The target is the UPF0735 ACT domain-containing protein TTE2621 from Clostridia, or possibly one domain of it. Its site combines an exposed strand edge (N96 to Q102), a neighbouring helix bearing L83, L87 and D88, and the loops around H78 and I104.

Target sequence: MGEDGKLYIVREEILSDSIKKTIKVKELLESGKAKTINEAVKQVGISRSAFYKYRDYVFPFSKFSKGKIITFSMVLEHMPGVLSSILDVVAKERGNVVTINQSIPSMGVASVTISIDTQYMEISIEDFIEELSKQPGVRKIEVLGE

The starting design, a 69-residue minibinder: MKLTAEQFNAFLRKYFRYMEQELPDHLKFASFELAESGQLIADAEVDDIPEAIRKHEEIIARALAEARS

This is the structural model for those sequences.
């Protein structure tokens, strides 16, 4: 038996076609562009059986993380004000920090991992991560699970 | 010792600003958590440098006082 109940975050690029289509079906139903499962699966081009196989195991990241804790890591240029600017954005977008860990800077960069309670955020997590990635001094940003 | 989520965000902004300004690079590591109870959990791994420990504690105390006011 494998490990049950664990959740992982993966980038869309490695998902199978069936899983990507399952997500698209969920999006059509959520937006109201399809009113029934039969209608939605026809529009997307996936069988009902494949949809139900994945339905309860796969979620859009923004919907899954709404009102929940997300964790992300960053590689930041080690310059005055870079981390402070990140924390300012978190506060502006009403993210509540739960944990933060900064490792010792090395070779001009520092690794920072932050967990945020997103229950009060009004922007999507995708838009939030994009905003953070645009801040001066952000070299890399990855969303982690948990 | 209990903080609200808003106070914790304010504490972090102040702590890391002071840390960046006042500590040398080899001491610039820290880990913080806000427990569900509101308790601040702090961990700075500078165990073998008592002077550095005092410096970290001083910055923490200052940032806490400002975040709670």
């Amino acid at each position: 038996m494998g490990e049950d109940g664990k959740l992982y975050i993966v980038r869309e690029e490695i998902l199978s076609d069936s899983i990507k289509k399952t997500i698209k079906v969920k999006e059509l139903l959520e937006s109201g562009k399809a009113k029934t499962i039969n209608e939605a699966v026809k529009q997307v081009g996936i069988s009902r059986s494949a949809f139900y196989k994945y339905r309860d195991y796969v979620f859009p990241f923004s919907k899954f993380s709404k009102g929940k804790i997300i964790t992300f890591s960053m590689v930041l240029e080690h310059m005055p004000g870079v981390l402070s600017s990140i924390l300012d954005v978190v506060a502006k977008e009403r993210g509540n920090v739960v944990t933060i860990n900064q490792s010792i800077p090395s070779m001009g960069v520092a690794s920072v991992t932050i967990s945020i309670d997103t229950q009060y955020m009004e922007i999507s997590i995708e838009d939030f991560i994009e905003e953070l990635s645009k801040q001066p001094g952000v070299r890399k940003i990855e969303v982690l699970g948990e | 010792m209990k903080l609200t989520a808003e106070q914790f965000n304010a504490f972090l902004r102040k702590y890391f600003r002071y840390m960046e300004q006042e500590l040398p690079d080899h001491l610039k590591f820290a880990s913080f958590e806000l427990a569900e109870s509101g308790q601040l959990i702090a961990d700075a791994e500078v165990d073998d440098i008592p002077e550095a420990i005092r410096k970290h504690e001083e910055i923490i105390a200052r940032a806490l006082a400002e975040a709670r006011s």

The binder laid its first helix across the site and paired a strand with the target's edge. All structures and effects on binding here were computed, not measured. Each trial was compared with the reference, the best design up to that point.

The first change, S31W, was predicted to be severely damaging. The binder's serine had rested against target N101, and with tryptophan no reliable pose emerged. The indole may have been too bulky beside the paired strands.

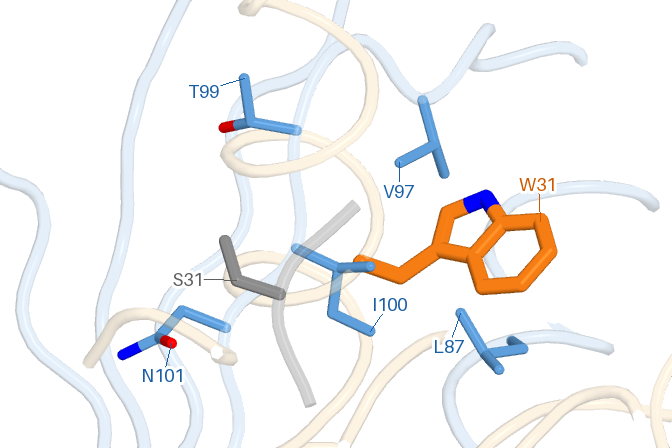
S31W near target T99 and N101, overlaid on the earlier pose, with the old side chain gray, the new one orange and target residues blue. The close-ups each come from a single predicted structure, whose polar contacts are dashed; the text goes by what most predictions agree on, which may be fewer bonds.

F8L/M19K/E20I scored far below the reference, and the complex became uncertain. F8 had covered target V97 and V98, M19 had grazed Q102, and E20 had hydrogen-bonded to the G81 backbone. Leucine offers less surface and isoleucine cannot make that bond, but the effects could not be separated.

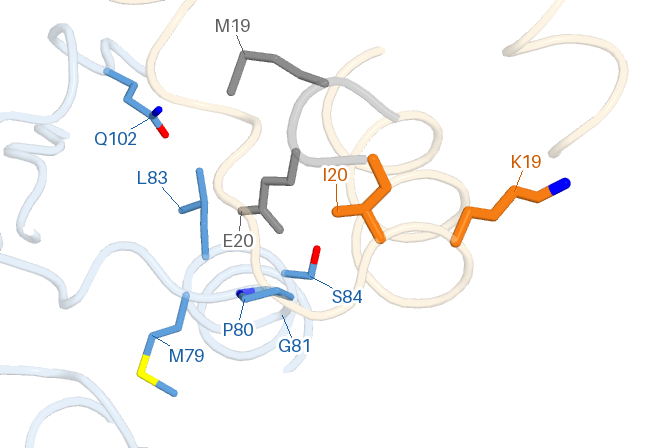
E20I and M19K on the earlier pose, near target G81, L83 and Q102.

R13K was predicted to bind better and became the reference. Lysine kept the salt bridge to target D88 and the contact with L87, but packed less against D88, while binder N9 lost its hydrogen bonds to the target backbone. These contacts did not explain the gain.

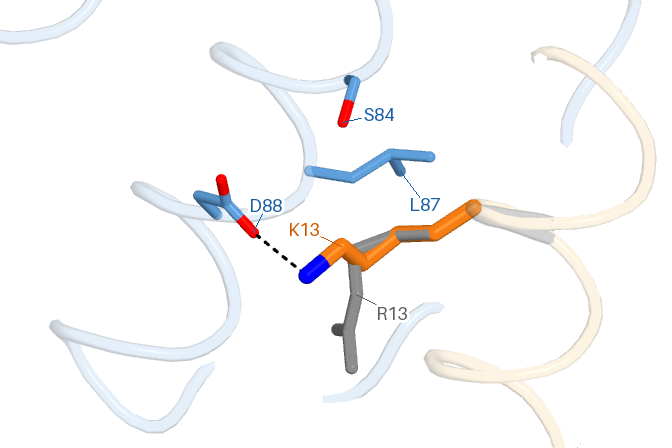
R13K beside target L87 and D88, with the old binder overlaid on the new pose.

The calculation strongly disfavored A5L. Leucine touched target N96 just as alanine had, and binder N9 even regained a bond to V97. A large greasy group may sit poorly against a polar asparagine, though the contacts showed no clear cause.

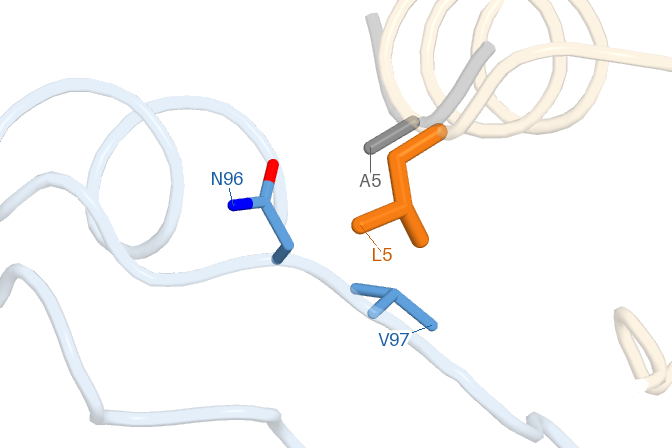
A5L beside target N96 and V97.

P24I/K28Y/S37N was predicted to be advantageous and was carried forward. The proline had made no lasting contact, whereas I24 lay against target H78, M79 and P80. Y28 still packed on H78 but gave up the lysine's hydrogen bonds and its contact with P105, and N37 had no stable partner. Elsewhere in the binder, N9 bonded to both G95 and V97 again, F16 regained L87, and D25 lost its bond to H78. The new nonpolar packing at 24 was a plausible source of the gain, but it was not tested alone.

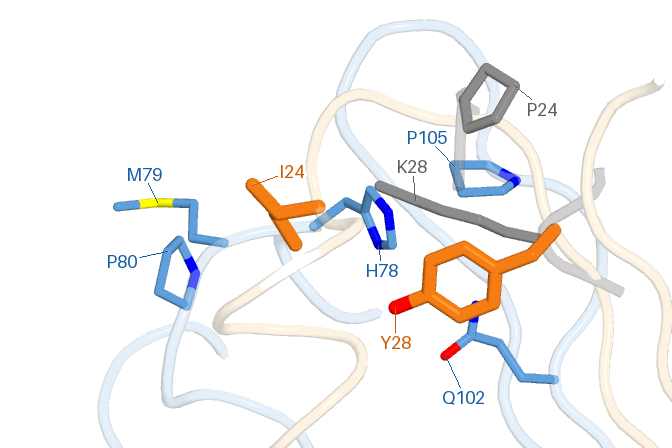
P24I and K28Y near target H78, M79, P80 and P105.

N9S was predicted to bind much worse, with no dependable pose. The asparagine amide had bonded to the backbone of target G95 and V97, and serine was probably too short to span them.

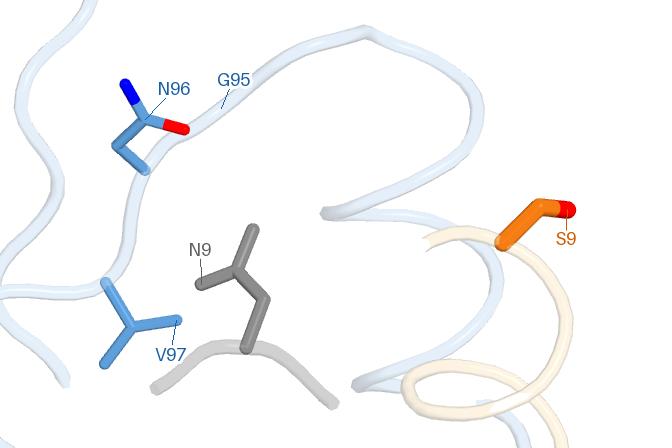
N9S on the earlier pose, facing target G95, N96 and V97.

F8N/K13A/E33N scored well below the reference and could not be placed reliably. It removed the ring over target V97 and V98 and the charge paired with D88, and shortened the side chain lying on T99. Any of these could have contributed.

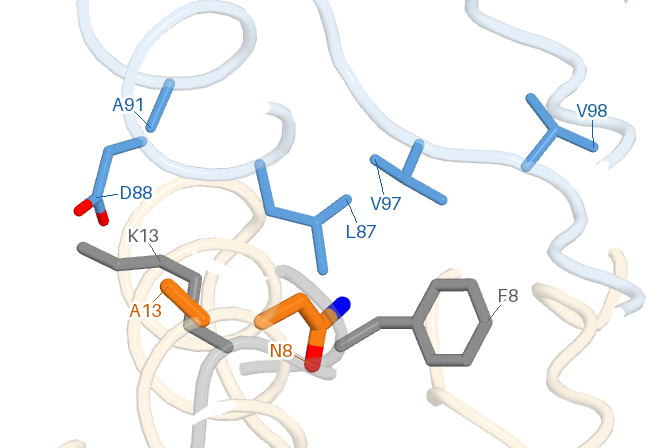
F8N and K13A near target D88, V97 and V98.

I24H was heavily disfavored by the calculation. Histidine only brushed target H78, M79 and P80, where isoleucine had packed, and binder E20 lost its packing on G81. The flat, polar ring seemed a poor match for this loop.

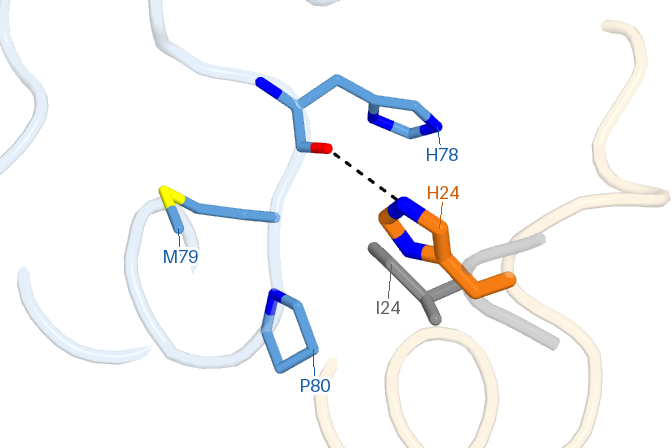
I24H at target H78, M79 and P80.

For K13R/F16L/F32Y, the prediction was much worse binding and an unresolved pose. F16 had sat among target L83, L87, I100 and Q102, and F32 against I100. Since arginine had already been accommodated at 13, suspicion fell on the smaller leucine or on tyrosine's hydroxyl in these largely nonpolar surroundings.

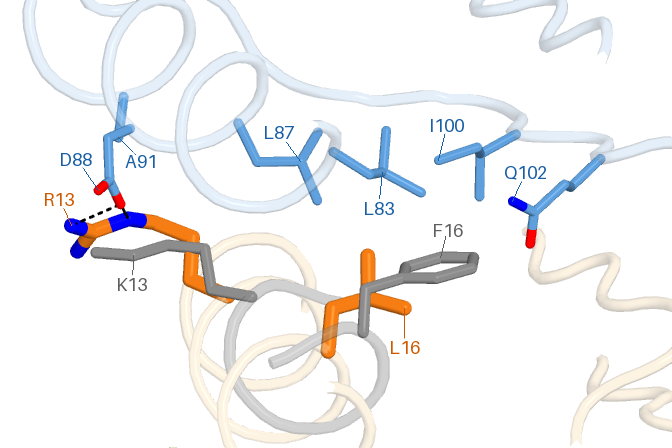
F16L and K13R near target L83, L87, D88 and I100.

R17P was predicted to be highly damaging, and no convincing complex formed. R17 had made its own salt bridge to target D88. Proline removed that charge and probably also distorted the binder's helix, as it lacks a backbone NH.

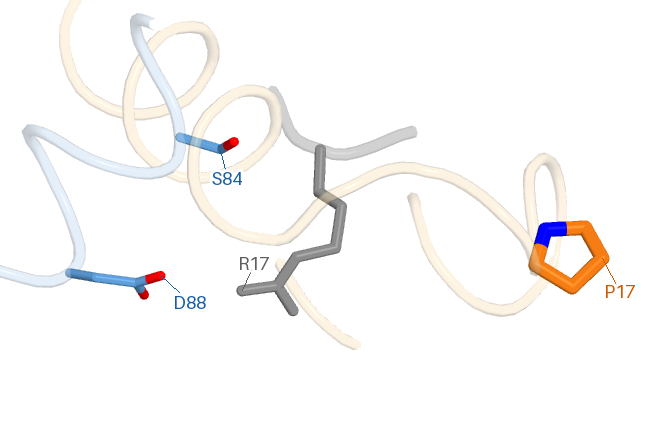
R17P on the earlier pose, near target S84 and D88.

N9V/L12Y/Y28N came out far below the reference, without a trustworthy pose. Valine could not replace the amide's bonds to target G95 and V97, tyrosine may have crowded leucine's space against V97 and I100, and asparagine removed the ring lying on H78. Their separate costs remained unknown.

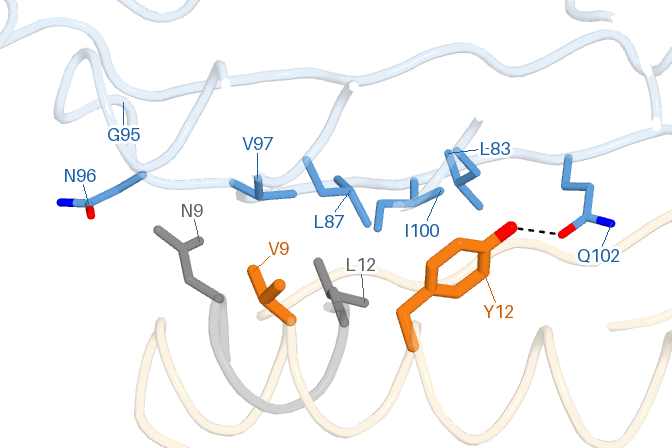
N9V and L12Y near target G95, V97 and I100.

The calculation strongly disfavored E20R, leaving its placement in doubt. The glutamate had hydrogen-bonded to the backbone of target G81, L83 and S84 and to the S84 side chain. A carboxylate suits the free NH groups at the start of a helix, and a longer, positive arginine presumably could not cap it that way.

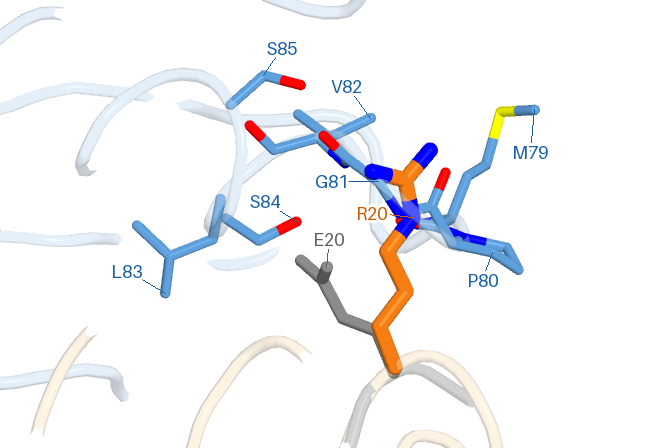
E20R on the earlier pose, near target G81, L83 and S84.

I24L was predicted to bind far worse. Leucine still packed on target H78, M79 and P80 and added a backbone bond to H78. However, binder Y28 shifted from H78 to I104, L27 left I104, and F16 lost Q102. Isoleucine's branching close to the backbone may have held the loop in a better register.

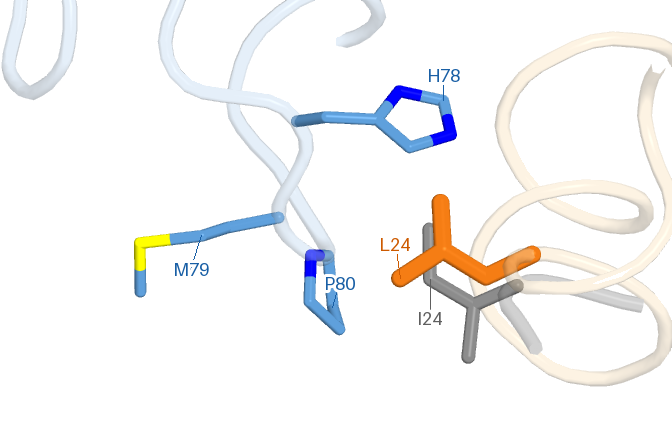
I24L at target H78, M79 and P80, with the old binder overlaid on the new pose.

K13R was favored by the calculation and became the reference. Arginine kept the salt bridge to target D88 and extended the packing to L87 and A91. Lysine had scored higher before the P24I/K28Y/S37N changes, so the preference apparently depended on the rest of the binder.

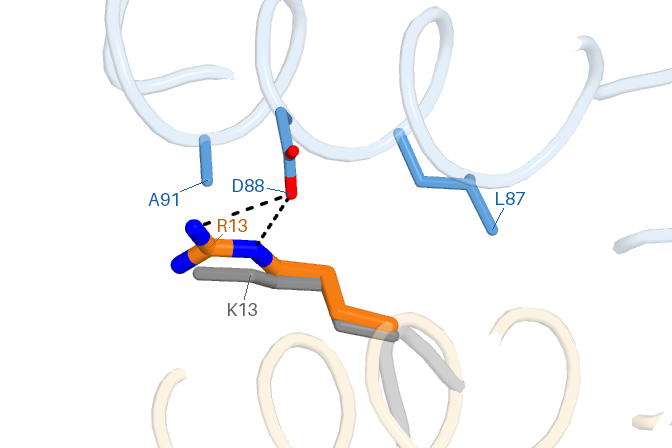
K13R against target L87, D88 and A91.

I24M/Y28E/I60V was predicted to be very damaging. Methionine retained the contacts with target H78, M79 and P80 and added a backbone bond to H78. E28 traded packing on H78 for a backbone bond to I104, and position 60 stayed off the interface. Binder L27 and F29 lost I104 and F16 lost Q102, a pattern resembling I24L, although methionine alone could not be blamed.

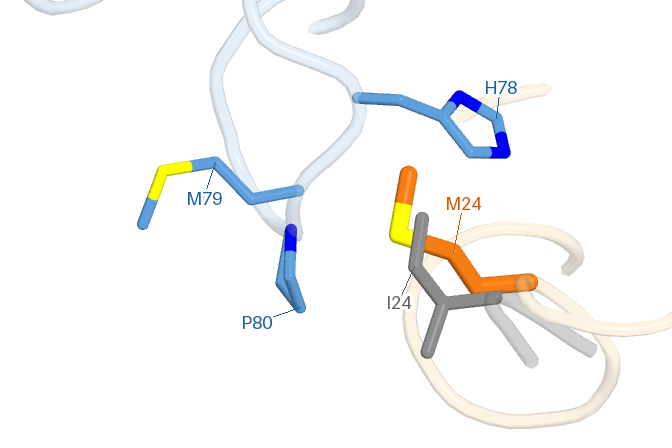
I24M at target H78, M79 and P80.

L34F was predicted to be tolerated, scoring about level with the reference, which was kept. Both residues bonded to target V98 through the backbone, which may explain the indifference. Small gains and losses elsewhere, including around binder N9, seemed to cancel.

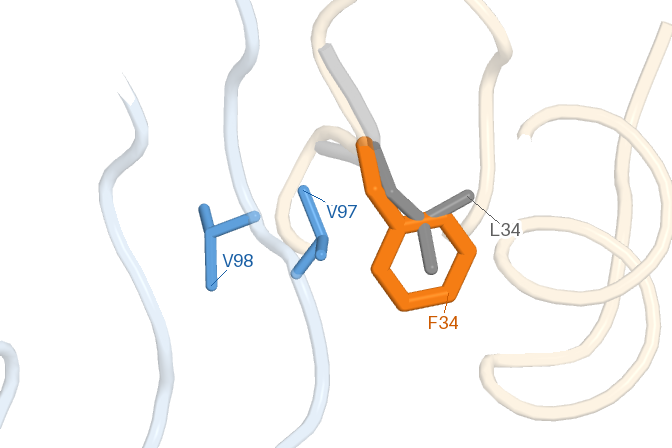
L34F beside target V97 and V98.

The best design overall came from the single K13R change. It differed from the start only by P24I/K28Y/S37N, scored far above it, and had a confidently predicted interface.

Final sequence: MKLTAEQFNAFLRKYFRYMEQELIDHLYFASFELAENGQLIADAEVDDIPEAIRKHEEIIARALAEARS

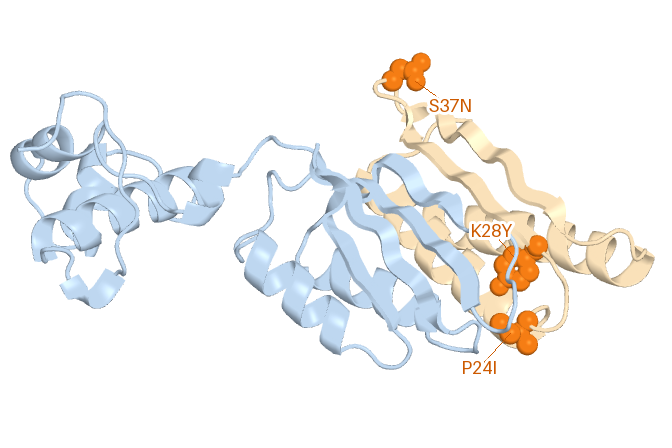
The final complex, with the target pale blue, the binder pale orange and side chains differing from the start as orange spheres.

For this target, the predictions favor a binder strand whose backbone at 30, 32 and 34 pairs with target Q102, I100 and V98. Beside it, the binder's nonpolar F8, L12, F16 and F32 cover the target's L83, L87, V97, V98 and I100, although these were only changed in combination. The favored polar anchors are an amide at binder position 9 for the G95 and V97 backbone, a carboxylate at 20 for the start of the target helix, and positive side chains at 13 and 17 for D88. Against the target's H78 to P80 loop, isoleucine at 24 fared best, with tyrosine at 28 alongside.

The calculations argue against bulk at binder positions 5 and 31, a shortened side chain at 9, proline at 17, charge reversal at 20, and histidine or even leucine in place of I24. Position 34 accepted either leucine or phenylalanine.